Reshaping a minibinder against UDP-N-acetylmuramate--alanine ligase

The starting design is a 64-residue minibinder that lays two helices across a mostly helical patch of its target, bacterial UDP-N-acetylmuramate--alanine ligase. Every structure and outcome here comes from computer prediction, with nothing measured in an assay.

Target sequence, which may be one domain of the protein: MTEPADILLFSYGTLQLESVQLSSFGRLLDGEDDAMTGYRKDMVEITDPDVLRRSGERFHPLVVPSGTAADEVPGKVFRITARELAAADAYEVSDYKRVEVTLKSGRRAFVYVKA

Starting binder: MSRRERRRRRIRDIRRLRDAFEEHVQFLMARYGGDLRRLRRKLEFAASVFLDALAERIEALKAA

On the binder's first helix, Arg16 and Arg31 form salt bridges with target Glu18 and Asp95. Between them, binder Ala20 and His24 sit near target Ser23, and binder Ala30 meets target Arg54. On the second helix, Phe45, Val49 and Ala53 supply nonpolar contacts, while Lys42 and Arg57 hydrogen-bond to the target's backbone. Each variant makes substitutions in the working design, the best binder so far, and is compared with it.

Problem: What do Arg12Glu and Ala20Gly do to the first helix? Arg12 has no steady partner, while Ala20 nestles against target Ser19, Leu22 and Ser23.

Solution: The pair is computed to be unfavorable and is dropped. The model cannot place this variant reliably. Glycine removes a packing methyl group and tends to loosen helices, a plausible cause, though the charge reversal may contribute.

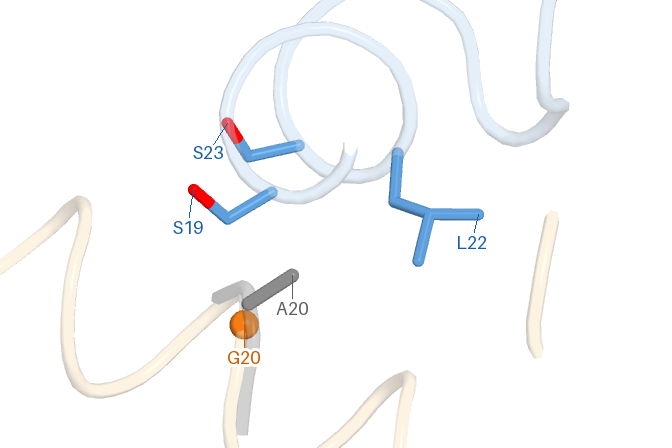
Ala20Gly laid onto the earlier pose, with the old side chain in gray, the new residue in orange and target Ser19, Leu22 and Ser23 in blue. In every panel, a dashed line is a polar contact in that particular model; the text goes by what most predictions agree on, which may be fewer bonds.

Problem: How do Arg16Ala and Leu17Pro fare? Arg16 pairs with target Glu18, and its neighbor Leu17 grazes target Leu22.

Solution: By the model, this variant is less likely to bind, so the start stays. No dependable pose emerges. Alanine cannot form the salt bridge and proline interrupts helical hydrogen bonding, so either could be responsible.

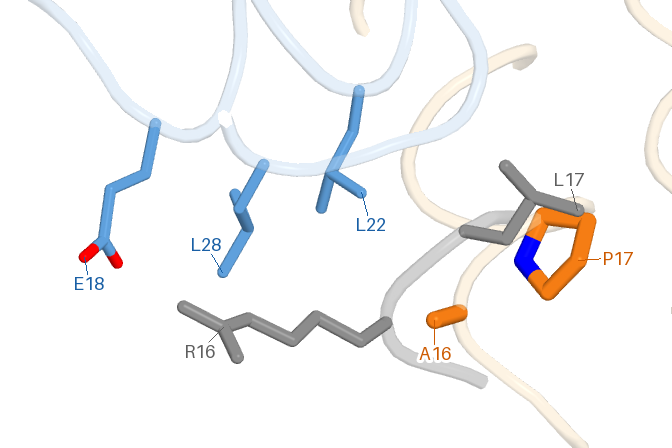
Arg16Ala and Leu17Pro on the earlier pose, with target Glu18, Leu22 and Leu28.

Problem: What follows from Ala20Leu with Arg57Met? Ala20 faces target Ser19, Leu22 and Ser23, and Arg57 hydrogen-bonds to the backbone of target Gly26.

Solution: The change is computed to be unfavorable and is discarded, its placement uncertain. Leucine may be too large where the helices approach closely, and methionine cannot replace arginine as a hydrogen-bond donor.

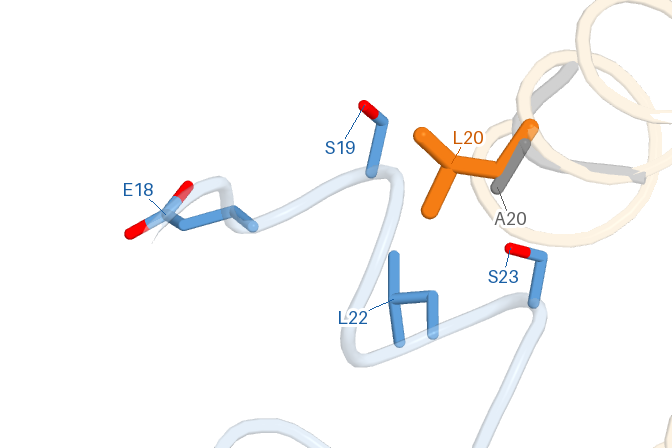
Ala20Leu on the earlier pose, with target Glu18, Ser19, Leu22 and Ser23.

Problem: What about a leucine in each helix, Ala30Leu and Arg57Leu? Ala30 rests against target Arg54, while Arg57 reaches the target loop at Gly26.

Solution: Binding is less likely, by the model, and neither is kept. Without a trustworthy pose the cause is unclear, but this variant again gives up the side chain that bonds to target Gly26.

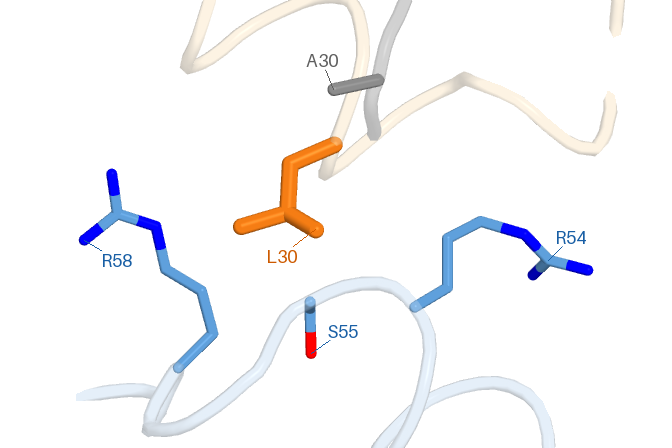
Ala30Leu with target Arg54, Ser55 and Arg58.

Problem: How does the interface respond to His24Ser and Phe45Ile? His24 touches and hydrogen-bonds to target Ser23, and Phe45 covers target Ala87 and Ala90.

Solution: Together they are computed to be unfavorable, leaving the working design unchanged. The model settles on no clear arrangement. Shortening a contact on each helix at once may leave too little packing, but the two effects cannot be separated.

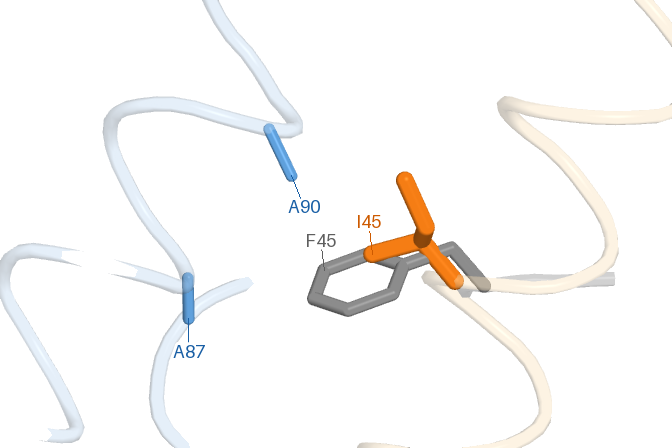
Phe45Ile with target Ala87 and Ala90.

Problem: What happens with Ala30Val and Phe45Asn? Ala30 contacts target Arg54, and the Phe45 ring lies over target Ala87 and Ala90.

Solution: The variant is about as likely to bind, by the model, and is not adopted. Val30 reaches target Asp50 as well as Arg54, while Asn45 only brushes target Ala90. A gain may offset a loss, or the ring may simply be dispensable.

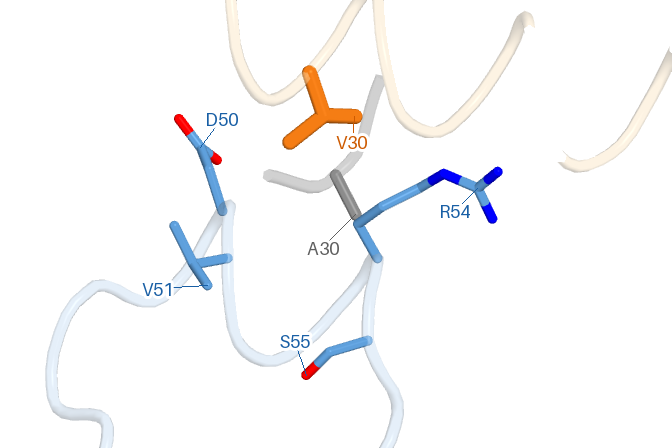
Ala30Val with target Asp50, Val51, Arg54 and Ser55.

Problem: What is the effect of His24Lys with Asp52Glu? His24 bonds to target Ser23, whereas Asp52, on the second helix, makes no consistent contact.

Solution: This pair is computed to be favorable, and the variant becomes the working design. Lys24 lies against target Ser23 without the hydrogen bond, and Glu52 forms a salt bridge with target Arg83. Glutamate's extra methylene probably supplies the reach, although the lysine may share the credit.

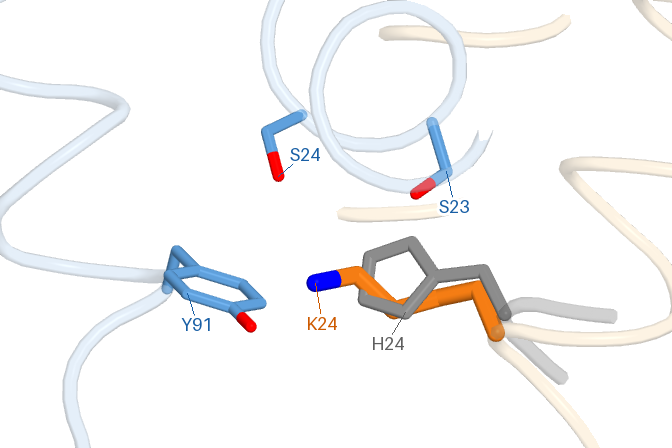
His24Lys with target Ser23, Ser24 and Tyr91.

Problem: What do Ala30Leu and Arg31Met change? In the new working design, Ala30 sits against target Arg54 and Ser55, and Arg31 only skims target Val51.

Solution: The computed effect is roughly neutral, so neither carries forward. Leu30 contacts target Asp50, Val51 and Arg54, and Met31 also rests on Val51. Extra nonpolar contact here seems to buy little. Tolerance of Leu30 also hints that Arg57Leu was the earlier liability, though the background differs.

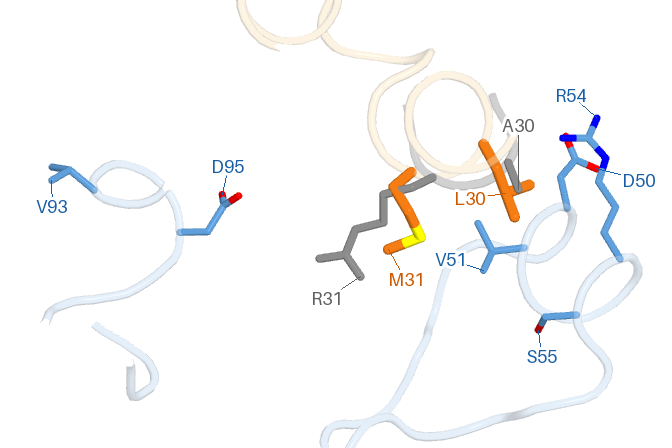
Ala30Leu and Arg31Met with target residues including Asp50, Val51, Arg54 and Ser55.

Problem: How do Lys24Tyr and Met29Asp affect the first helix? Lys24 lies along target Ser23, and Met29 has a glancing contact with target Arg54.

Solution: By the model, binding becomes far less likely, and the variant is set aside without a reliable pose. A rigid ring may not fit where lysine bends, and aspartate supports a helix less well than methionine.

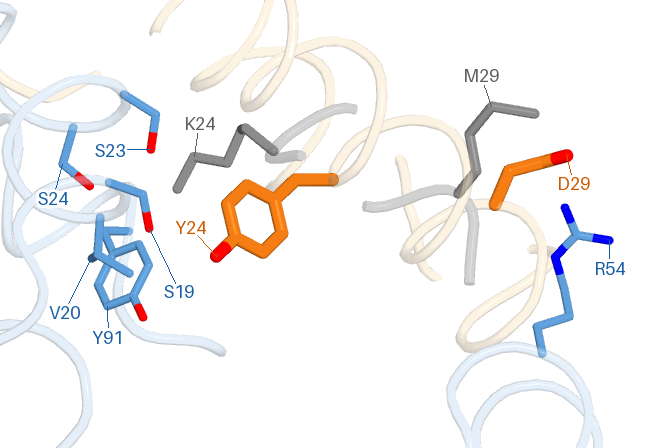
Lys24Tyr and Met29Asp on the earlier pose, with target residues including Ser23, Arg54 and Tyr91.

Problem: What comes of Phe21Tyr and Ala46Ile, one on each helix? Neither original residue touches the target steadily.

Solution: The result is computed to be strongly favorable, and both join the working design. Tyr21 lightly touches target Ser23, Ile46 grazes target Ser23 and Tyr91, and the backbone of binder Ala30 gains a hydrogen bond to target Arg54. These modest contacts do not fully explain so large a gain; the helices may be seated better overall.

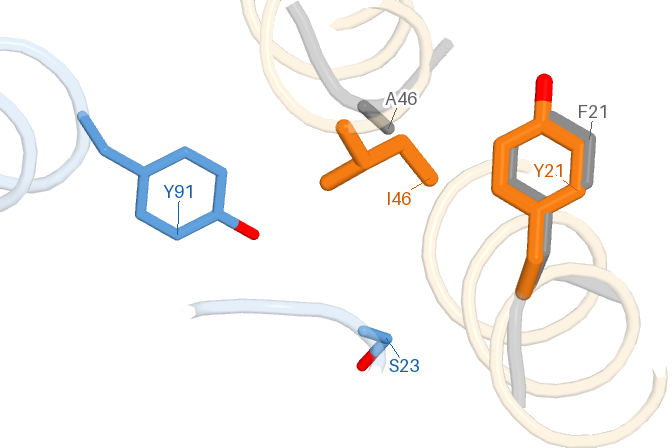
Ala46Ile and Phe21Tyr with target Ser23 and Tyr91.

Problem: Where do Phe45Trp and Glu52Leu lead? Phe45 now lies against target Ala87 and Tyr91, and Glu52 pairs with target Arg83.

Solution: This variant is less likely to bind, by the model, and is not kept. Trp45 covers target Ala87, Ala90 and Tyr91, but Leu52 finds no steady partner and binder Val49 loses contact with target Ser24. The missing salt bridge is a likely cost, and the larger ring may also shift the helix.

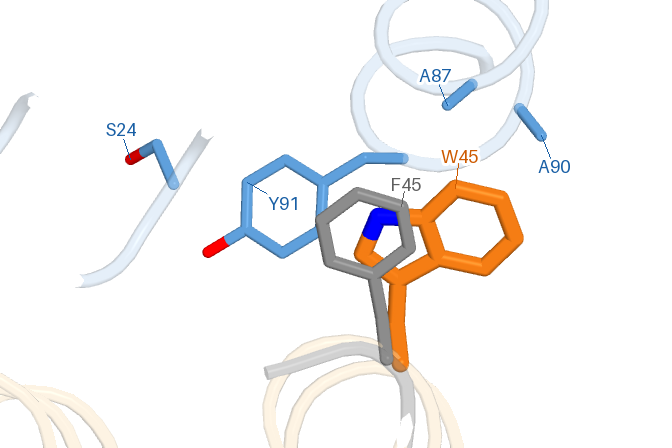
Phe45Trp with target Ser24, Ala87, Ala90 and Tyr91.

Problem: How does Phe45Ile fare alongside Ala64Val? Phe45 still touches target Ala87 and Tyr91, while Ala64, at the binder's tail, has no regular contact.

Solution: The combination is computed to be favorable and is carried forward. Ile45 fits against target Ala90 and Tyr91, and Val64 remains unengaged. Binder Leu28 and Ile46 now press on target Tyr91, and binder Arg41 bonds to the backbone of target Ala90, although binder Val49 leaves target Ser24.

A compact side chain may let its neighbors close around the target's tyrosine. Phe45Ile earlier belonged to an unfavorable pair, so the accompanying substitution or the surrounding sequence appears to matter.

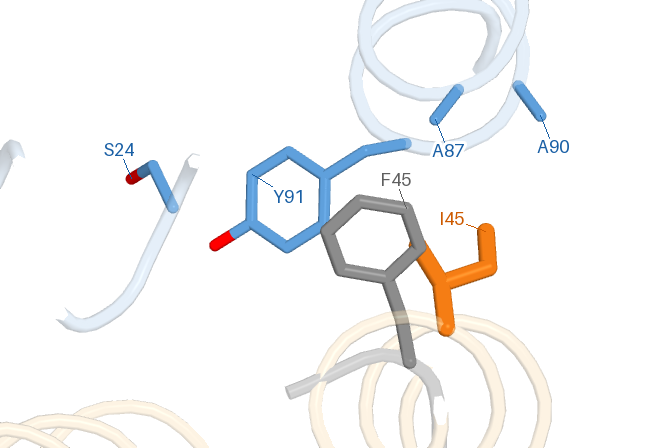
Phe45Ile with target Ser24, Ala87, Ala90 and Tyr91.

Problem: What if two alanines change, through Ala20Asp and Ala53Tyr? Ala20 touches target Ser19 and Leu22, and Ala53 lies against target Gly26.

Solution: The model makes this variant far less likely to bind, so both alanines stay. No convincing pose is found. Aspartate may bury a charge near the target's leucine, while tyrosine may crowd the target loop.

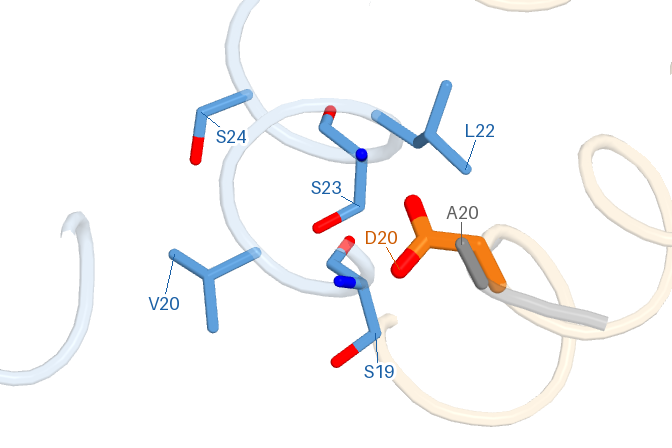
Ala20Asp on the earlier pose, with target residues including Ser19, Leu22 and Ser23.

Problem: How do Lys24Leu and Ile46Leu compare with the residues they replace? Lys24 contacts target Ser23, and Ile46 contacts target Tyr91.

Solution: They are computed to be strongly unfavorable together and are dropped, with the binding geometry unresolved. Leucine lacks a polar tip to suit the target's serine, and its branching differs from isoleucine's, which could disturb the fit against the tyrosine.

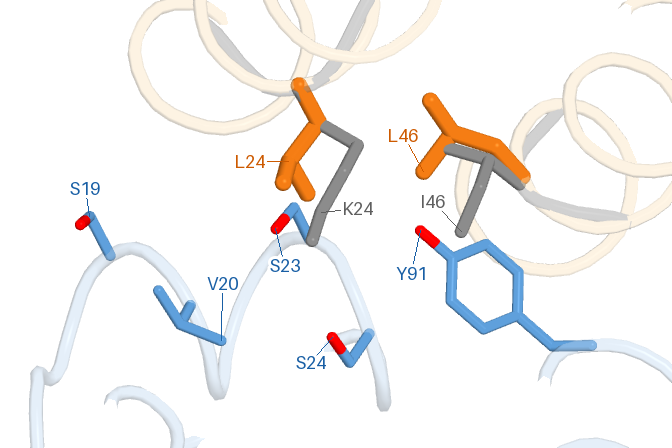
Lys24Leu and Ile46Leu on the earlier pose, with target residues including Ser23 and Tyr91.

Problem: What results from Arg16His and Arg41Glu? Arg16 bridges to target Glu18 and leans on Leu22; Arg41, on the second helix, hydrogen-bonds to target Ser94 and the Ala90 backbone.

Solution: Binding is far less likely, by the model, and both arginines remain. His16 keeps only target Leu22, and Glu41 has no stable contact. Binder Arg38 and Lys42 also lose salt bridges to target Asp95, and binder Ile45 parts from target Tyr91. A negative charge near that aspartate may unsettle the whole patch, compounding the lost bridge to target Glu18.

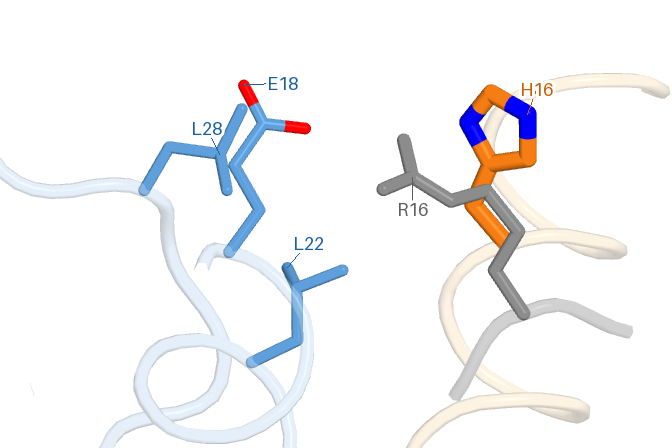
Arg16His with target Glu18, Leu22 and Leu28.

Problem: What about Arg16Met with Leu17Tyr? Arg16 engages target Glu18 and Leu22, while Leu17 just reaches target Leu22 and Gly26.

Solution: Computed to be strongly unfavorable, the pair is left behind. The variant cannot be positioned with confidence. Methionine is long but lacks the charge to pair with glutamate, and tyrosine may be too bulky beside it.

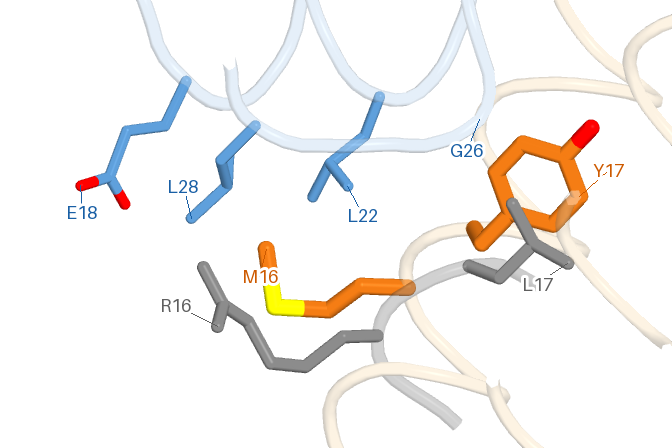
Leu17Tyr and Arg16Met with target Glu18, Leu22, Gly26 and Leu28.

Problem: How does Ala20Asp behave with Gln26Trp? Ala20 sits against target Ser19 and Leu22, and Gln26, further along the same binder helix, has no lasting contact.

Solution: By the model, the variant is far less likely to bind, and the working design stands. Again there is no dependable pose. Two large setbacks now share Asp20, pointing to a poorly accommodated charge, though it is never tested alone.

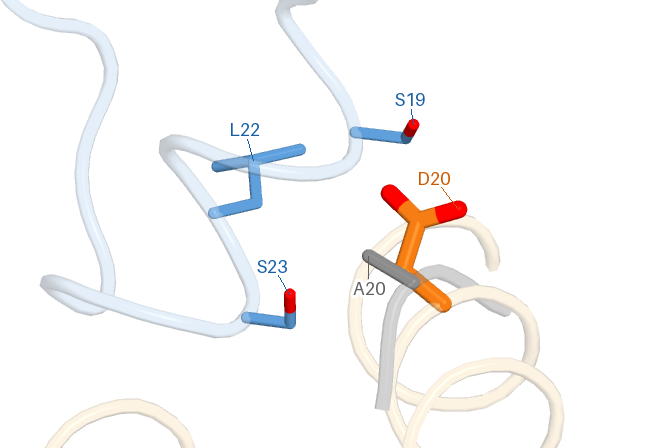
Ala20Asp on the earlier pose, with target Ser19, Leu22 and Ser23.

The best design overall carries Phe21Tyr, His24Lys, Phe45Ile, Ala46Ile, Asp52Glu and Ala64Val. Its interface is confidently predicted, and by the model it is far more likely to bind than the start.

Final binder: MSRRERRRRRIRDIRRLRDAYEEKVQFLMARYGGDLRRLRRKLEIIASVFLEALAERIEALKAV

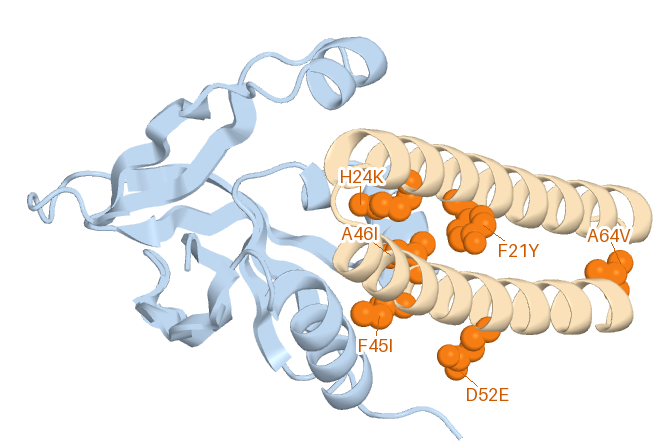
The final complex, with the target pale blue, the binder pale orange and side chains that differ from the start as orange spheres.

The predictions favor a nonpolar cluster around target Tyr91, made of binder Leu28, Ile45 and Ile46, with binder Val49 against target Phe25. They favor alanine at binder positions 20 and 53, facing target Leu22 and Gly26, and a flexible, polar Lys24 beside target Ser23. Binder Tyr21 arrives with Ile46 in the largest gain and is worth retaining.

Around that center, they favor complementary charges: binder Arg16 for target Glu18, binder Glu52 for target Arg83, and binder Arg38 and Lys42 for target Asp95. Binder Arg41 and Arg57 donate hydrogen bonds to the target's backbone, while binder Glu23 and Tyr32 bond to target Ser19 and Asp95.

Because the substitutions come in pairs, advice on single positions remains an inference. Still, the predictions argue against glycine, bulk or negative charge at binder position 20, proline or tyrosine at 17, serine, leucine or tyrosine at 24, a large ring at 53, and giving up the charged side chains at 16, 41, 52 and 57.